# Substitutions in a minibinder against a plasmid stabilization protein

The target is a plasmid stabilization protein from Alphaproteobacteria.

Target sequence: MAARQSKAQKETVSRVMHEFKHGELERGHGGKVKNPKQAIAIALSEAGASNQQSPKKNREKLKETKRKERTGRTAQARKEGGGGSTREELYRQAQKAQIPGRSRMDKAALQKALREHHS

Starting binder: SDDEMDLMIEEAMIDVIEERLKDAYKNGSKKTKKKAKKLMKKVKKLKKAGGGHYEEVIDILVEASQLNA

Computed backbone of the complex, before any changes:
Amino acid sequence: MAARQSKAQKETVSRVMHEFKHGELERGHGGKVKNPKQAIAIALSEAGASNQQSPKKNREKLKETKRKERTGRTAQARKEGGGGSTREELYRQAQKAQIPGRSRMDKAALQKALREHHS
Amino acid sequence: SDDEMDLMIEEAMIDVIEERLKDAYKNGSKKTKKKAKKLMKKVKKLKKAGGGHYEEVIDILVEASQLNA
Repeated sequence: MAARQSKAQKETVSRVMHEFKHGELERGHGGKVKNPKQAIAIALSEAGASNQQSPKKNREKLKETKRKERTGRTAQARKEGGGGSTREELYRQAQKAQIPGRSRMDKAALQKALREHHS
Repeated sequence: SDDEMDLMIEEAMIDVIEERLKDAYKNGSKKTKKKAKKLMKKVKKLKKAGGGHYEEVIDILVEASQLNA
């Protein structure tokens, strides 16, 4: 196996474990991964280092992961649209808190209003 | 704490490594068994060192996970 492939795999594993350590790693249904062995299994799968798949499928998975990592440099914006601190999620929190004017607030305004409401 | 989390993750990775190396040693080719034994020795040294080897453990994890490929 080429040393270049191992380096790419190490980088992916390191990223996934970093995300796990900081509470940023989620399963496909939005639940946070709390079990370190589950996080390791995810990391190996994304890195194309699974012993449960053929070498061909492993290489294809690594290519997919690296493509997502390049576009995932903006994953904060995409994750903001699909999960945690998005405008939509902040709006639902503001709705529960009955914050007036919430329909006209952007993400930053909602964050500010929620901080002031909680203090 | 960050230190506690790092040690927990490192231990979990070592557990996965040992599981994969045991399988590779039992079921692998002569070449694979030799590689597995070498990696087992590295893991033994890391466990005796008591932790703080996060990046080296990741390197070994990737190597061990591919022995049966």

Nothing here is measured in a laboratory: the structures and all effects on binding are computed predictions.

1. The binder's Met5 rests against target Lys21, and its Val62 against target Gln9. Does the M5D, V62H variant improve binding? No, the prediction is a regression, and the starting design remains the parent. Asp5 still meets Lys21, and His62 adds a hydrogen bond to Gln9. That bond may not repay the loss of hydrophobic side chains, though either substitution could be responsible.

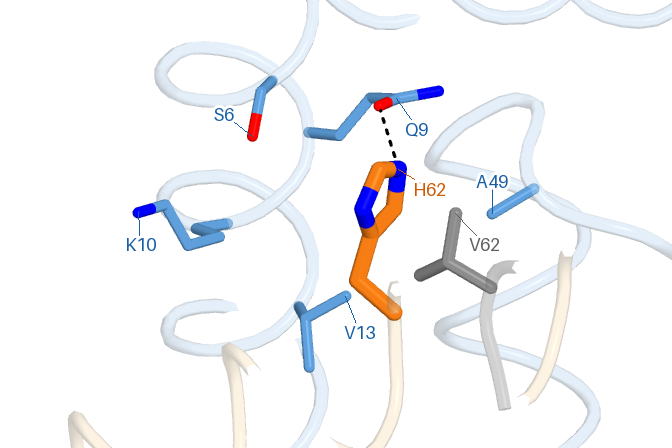
V62H beside target Gln9, Lys10 and Val13, with the old side chain in gray, the new one in orange and target residues in blue. The close-ups each come from a single predicted structure, whose polar contacts are dashed; the discussion ignores those that don't recur across predictions.

2. Binder Ala12, in helix 1, touches target Pro36, while binder Gln66, in helix 3, hydrogen-bonds to target Gln9 and lies against Ala49. Are A12N and Q66V a gain, a loss or a wash? A predicted gain, and both enter the parent. Asn12 reaches target Lys37 as well as Pro36, Val66 only grazes the old partners, and binder Val62 picks up target Val13. The added packing may outweigh the lost hydrogen bond, but neither substitution can be credited alone.

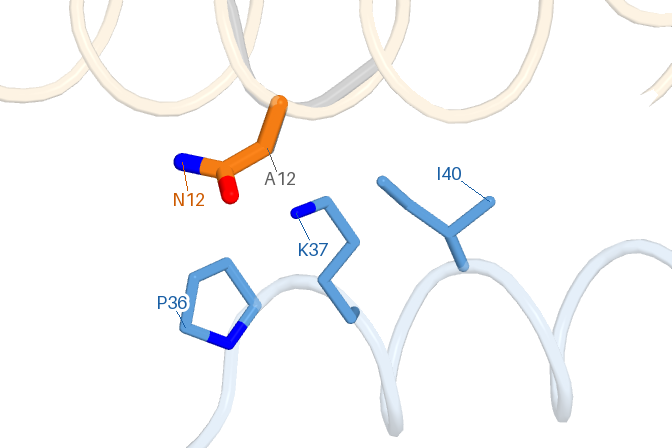
A12N near target Pro36, Lys37 and Ile40, with the old binder laid onto the new pose.

3. Binder Asp3 has no lasting contact with the target, and the new Asn12 sits against target Pro36 and Lys37. Briefly, what do D3K and N12D do to binding? They have no appreciable predicted effect, so the parent stays. Asp12 keeps the same partners, perhaps because it is shaped much like asparagine. Binder Asp2, Met8 and Val16 lose contacts at no evident net cost.

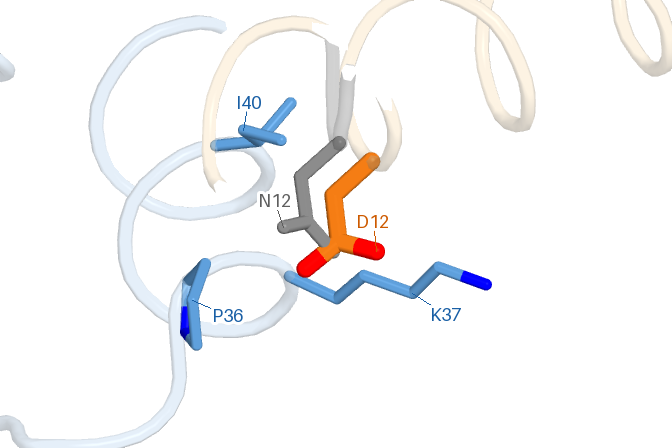
N12D beside target Pro36, Lys37 and Ile40.

4. Binder Asp2 leans on target Lys21, whereas binder Gly52 lies in a loop with no steady partner. Does the D2Q, G52N variant hold the target more tightly? Seemingly not; its modelled grip stays similar, and the parent is kept. Gln2 merely brushes target Lys21 and His22, and Asn52 finds no partner. The contact at position 2 appears to contribute little.

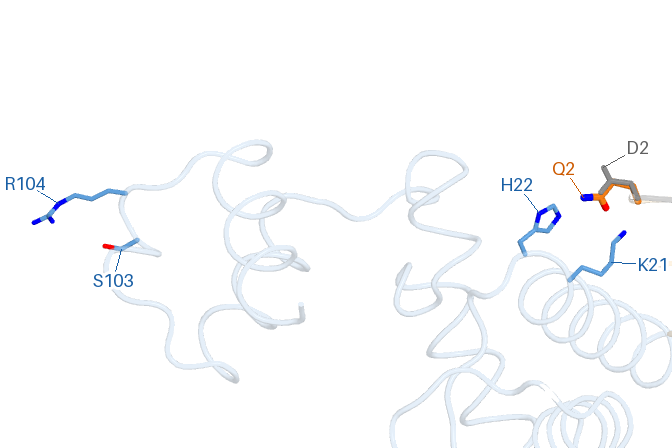
D2Q with target Lys21 and His22.

5. Binder Met13 lies against target Ile40, and binder Val66 skims target Gln9 and Ala49. Would M13Y with V66S compromise the binder's hold? Unlikely; the predicted hold is about the same, and neither is adopted. Tyr13 spans target Met17 and Ile40, while Ser66 makes no steady contact. Binder Ile9 also gains target Met17, but binder Asp2, Val16 and Ile58 give up contacts, so gains and losses may cancel.

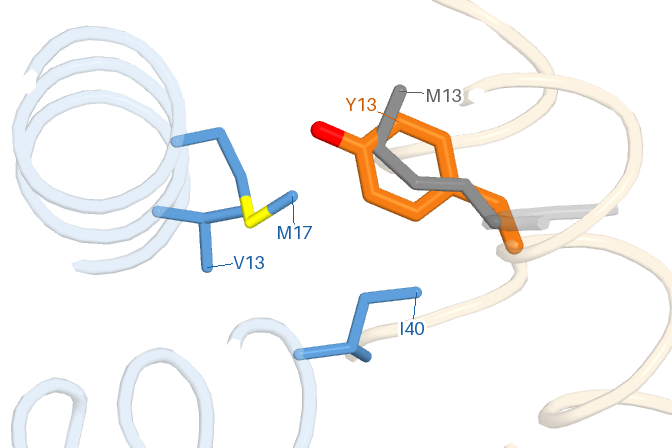
M13Y among target Val13, Met17 and Ile40.

6. Binder Asn12 meets target Pro36 and Lys37, and one helical turn along, Val16 meets target Lys37 and Ile40. Do N12W and V16I represent an improvement? No, a computed regression, and both are dropped. Trp12 keeps the same partners, but Ile16 touches only Ile40, and binder Asp15 loses its packing and salt bridge with Lys37. The added bulk may push that lysine away from helix 1.

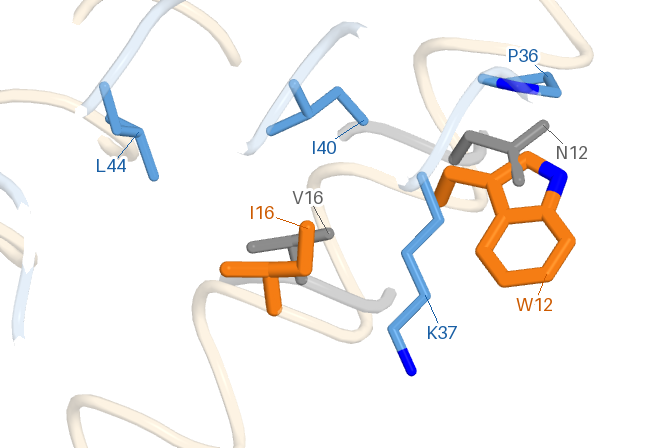
N12W and V16I facing target Pro36, Lys37, Ile40 and Leu44.

7. Binder Ile9 nestles against target Phe20 and Lys21, while binder Val66 is just within reach of target Gln9 and Ala49. A quick check on I9W with V66N: gain, loss or wash? A predicted loss, leaving the parent in place. Trp9 spreads over target Met17, Phe20, Pro36, Ala39 and Ile40, and Asn66 hydrogen-bonds to Gln9. Yet binder Asp2, Val16 and Ile58 lose contacts, so the broader local footprint may come at the expense of the overall fit.

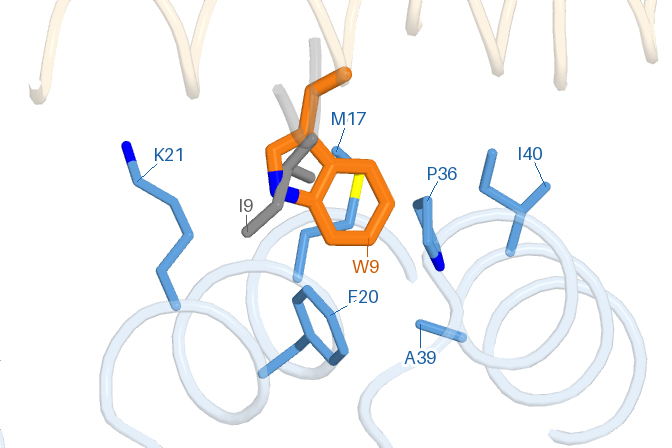
I9W among target Met17, Phe20, Lys21, Pro36 and Ile40.

8. Binder Ser1 has no steady partner, and binder Glu63 only grazes target Lys10. In short, how do S1E and E63R affect binding? They are predicted to impair it and are not kept. Neither new residue settles on the target, and binder Asp2 leaves target Lys21, so the contacts explain little. One possibility is that turning a negative charge positive near Lys10 introduces repulsion, which needs no direct touch.

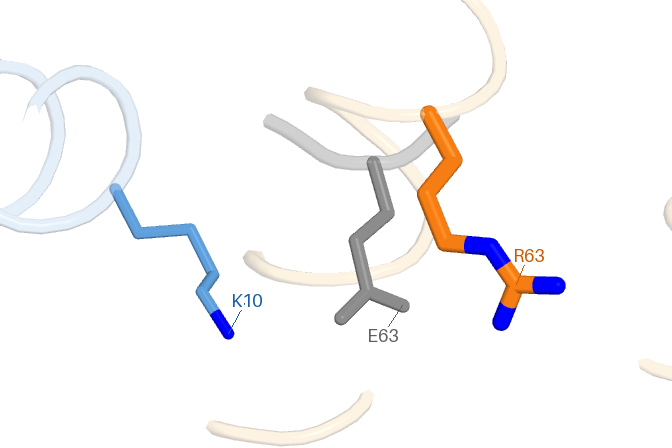
E63R and target Lys10.

9. Binder Asp15 and Asp59 lie against target Lys37 and Lys10, respectively, each forming a salt bridge. Does the D15W, D59W variant grip more tightly? Seemingly not; the predicted grip is similar, and the parent stands. The tryptophans rest on the same lysines, with Trp59 also reaching target Lys7. Binder Asn12 now hydrogen-bonds to Lys37 and binder Glu55 pairs with Lys10, so neighbours may be making up for the lost bridges.

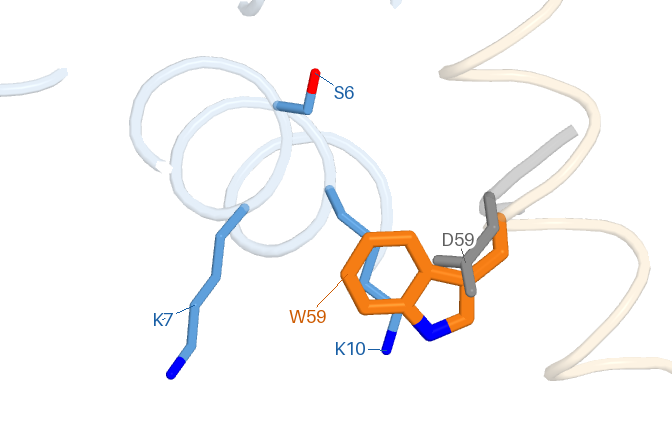
D59W beside target Ser6, Lys7 and Lys10.

10. Binder Asp6 forms a salt bridge with target Lys21, and binder Val66 lightly touches target Gln9 and Ala49. Would D6L with V66Y compromise the hold? Yes, severely in the prediction, and both are discarded. Leu6 touches Lys21 but cannot pair with its charge. Tyr66 lies on Gln9 and hydrogen-bonds to it, while binder Val62 and Ser65 lose target Val13 and Leu44. The missing bridge, a large ring disturbing helix 3, or both could account for the drop.

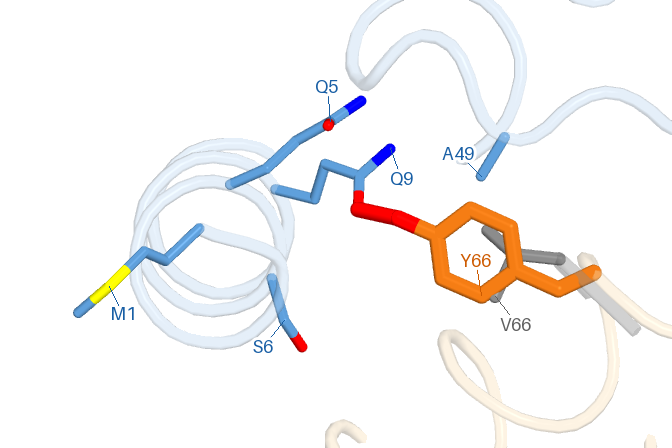
V66Y near target Gln5, Ser6, Gln9 and Ala49.

11. Binder Asp15 still pairs with target Lys37, and binder Gly52 still lacks a partner. Is the D15A, G52L variant an improvement? No; computed binding is neither better nor worse, and the parent is unchanged. Ala15 scarcely reaches Lys37, and Leu52 makes no steady contact. The bridge from position 15 looks dispensable, although a new one between binder Asp2 and target Lys21 may mask its loss.

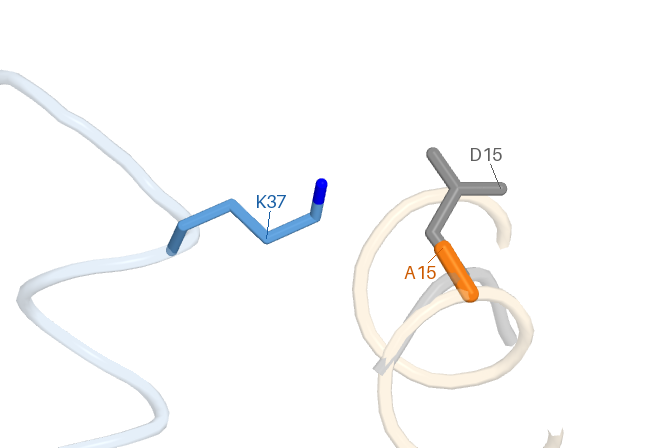
D15A and target Lys37.

12. Binder Asp59 bridges to target Lys10, and binder Leu61 sits on the hydrophobic target residues Ile40 and Leu44. Do D59V and L61F come out as a gain, a loss or a wash? A modelled loss, so neither goes forward. Val59 touches Lys10 without the bridge, and Phe61 adds target Val13. Nearby contacts rearrange, with binder Arg20 gaining Leu44 and binder Ser65 losing it. The ring may fit poorly, or the bridge may be missed because, unlike in trial 9, no replacement forms.

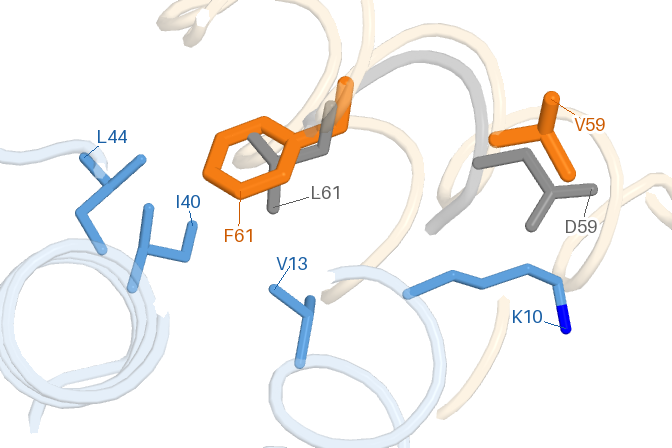
L61F and D59V facing target Lys10, Val13, Ile40 and Leu44.

13. Binder Arg20 rests on target Asn51, and binder Leu61 covers target Ile40 and Leu44. Briefly, what of R20P with L61Q? They greatly impair predicted binding, and the parent stays. The binder shifts on the target, Pro20 hardly reaches Asn51, and Gln61 retains only Leu44. Proline probably strains helix 1 because it cannot donate a backbone hydrogen bond, and polar glutamine is likely a poor match for a hydrophobic patch. Their shares cannot be separated.

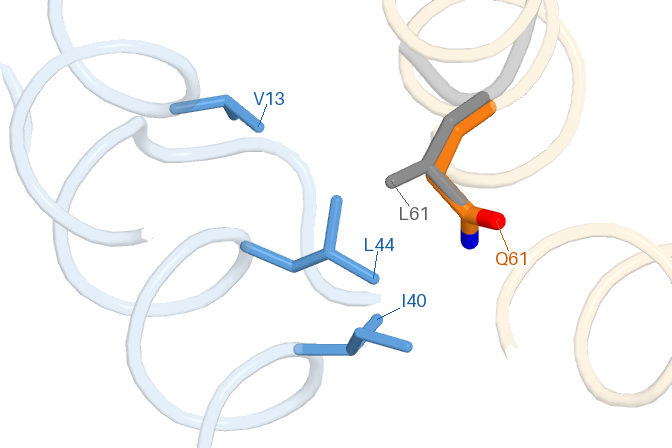
L61Q beside target Val13, Ile40 and Leu44.

14. Binder Val62 lies among target Gln9, Lys10 and Val13, and binder Ser65 touches target Leu44. Does the V62I, S65N variant hold on more tightly? Seemingly yes, by the prediction, and it becomes the parent. Ile62 keeps the same partners, while Asn65 retains Leu44, adds target Asn51 and hydrogen-bonds to the backbone of target Ala49. The binder moves: its Ile9 gains target Met17 and its Glu55 bridges to Lys10, while its Arg20 and Ile58 release target Asn51 and Ser14. Together, these modestly larger side chains may seat helix 3 better.

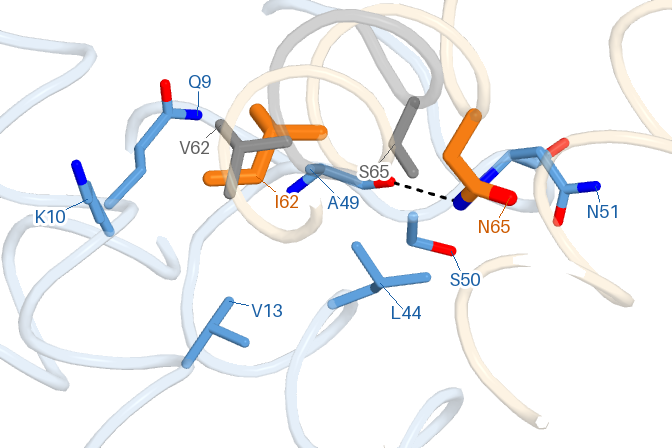
V62I and S65N with target Gln9, Lys10, Val13, Leu44, Ala49 and Asn51.

15. In this new parent, Met5 lies along target Lys21 and Asn12 against target Pro36 and Lys37. Would M5E with N12D compromise the hold? Yes, the model suggests so, and both are left behind. Glu5 still touches Lys21, but Asp12 loses Lys37, and binder Met8 and Ile9 lose target Pro36 and Met17. N12D is tolerated in trial 3, whereas both variants with an acid at position 5 fall back. That casts suspicion on losing methionine, although the parents and accompanying substitutions differ.

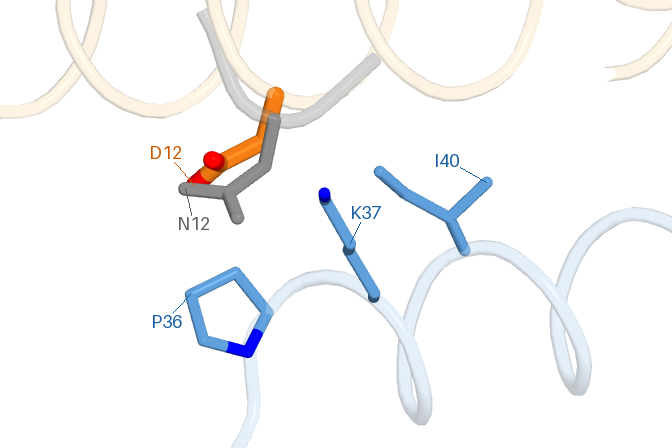
N12D near target Pro36, Lys37 and Ile40.

16. Binder Asp15 has its salt bridge to target Lys37, while Asp23, farther along helix 1, has no steady partner. Do D15E and D23F improve binding? No; predicted binding is about level, and the parent is retained. Glu15 preserves the bridge, and Phe23 finds no lasting contact. Binder Glu19 also pairs with Lys37, and binder Arg20 and Asn65 add contacts with target Asn51. These largely polar additions may bring little because water competes for the same groups.

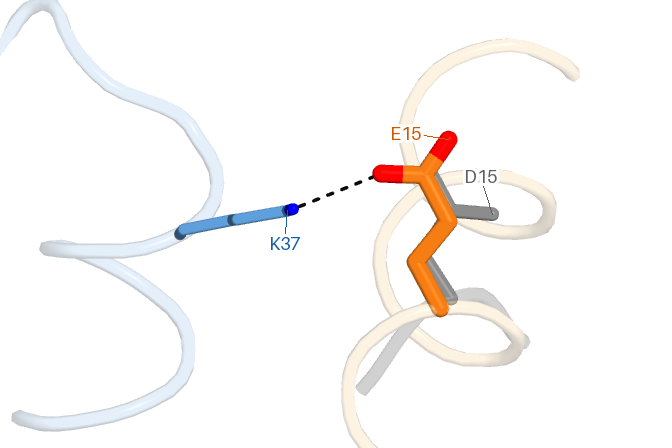
D15E and target Lys37.

17. Binder Glu55 forms a salt bridge with target Lys10, and binder Ile58 fits against that lysine and target Val13. A quick check on E55H with I58F: gain, loss or wash? A predicted loss, so the parent stands. His55 only brushes Lys10, while Phe58 keeps the old partners and adds target Ser14. The lost charge pair is a plausible cause, though the ring may also suit this spot less well than isoleucine.

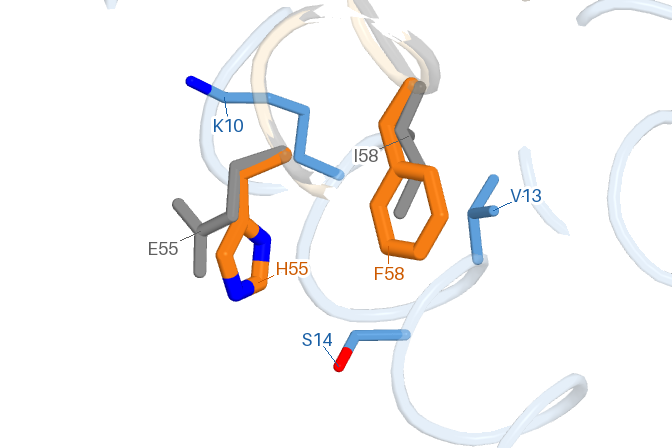
I58F and E55H near target Lys10, Val13 and Ser14, with the old binder laid onto the new pose.

The best design overall comes from trial 14 and carries A12N, V62I, S65N and Q66V. It is predicted to bind far better than the starting design, and its interface is modelled with confidence.

Final binder: SDDEMDLMIEENMIDVIEERLKDAYKNGSKKTKKKAKKLMKKVKKLKKAGGGHYEEVIDILIEANVLNA

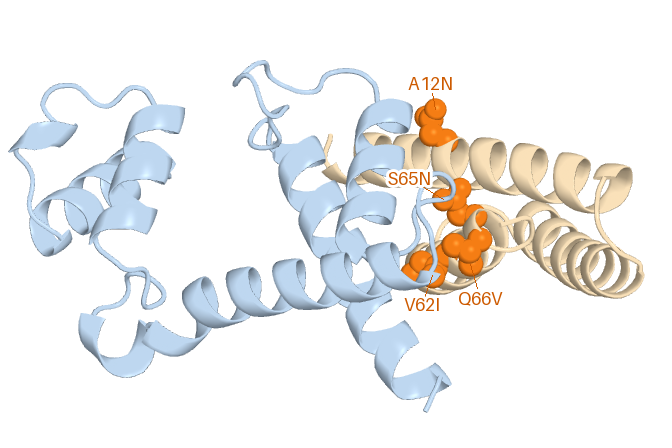
The final complex, with the target in pale blue, the binder in pale orange and the side chains that differ from the start as orange spheres.

So what does this target want from a binder? The predictions favor two helices presenting medium-sized hydrophobic side chains, bordered by acids that face the target's lysines. On binder helix 1, Met8, Ile9, Met13 and Val16 cover target Met17, Phe20, Pro36 and Ile40. Binder Met5 and Asp6 attend to target Lys21, and binder Asn12 and Asp15 to target Lys37, with position 15 tolerating very different side chains. On helix 3, aliphatic Ile58, Leu61 and Ile62 cover target Val13, Ile40 and Leu44, while binder Glu55 and Asp59 pair with target Lys10. An amide at binder position 65 bonds to the backbone of target Ala49, and a small residue suffices at 66.

Because the substitutions come in pairs, the warnings are inferences. The predictions disfavor acids at binder position 5, loss of the acid at 6 or 55, a positive charge at 63, proline within helix 1 and a polar residue at 61. Variants with aromatic rings at 9, 12, 58, 61, 62 or 66 also fare worse, even where the ring touches more of the target.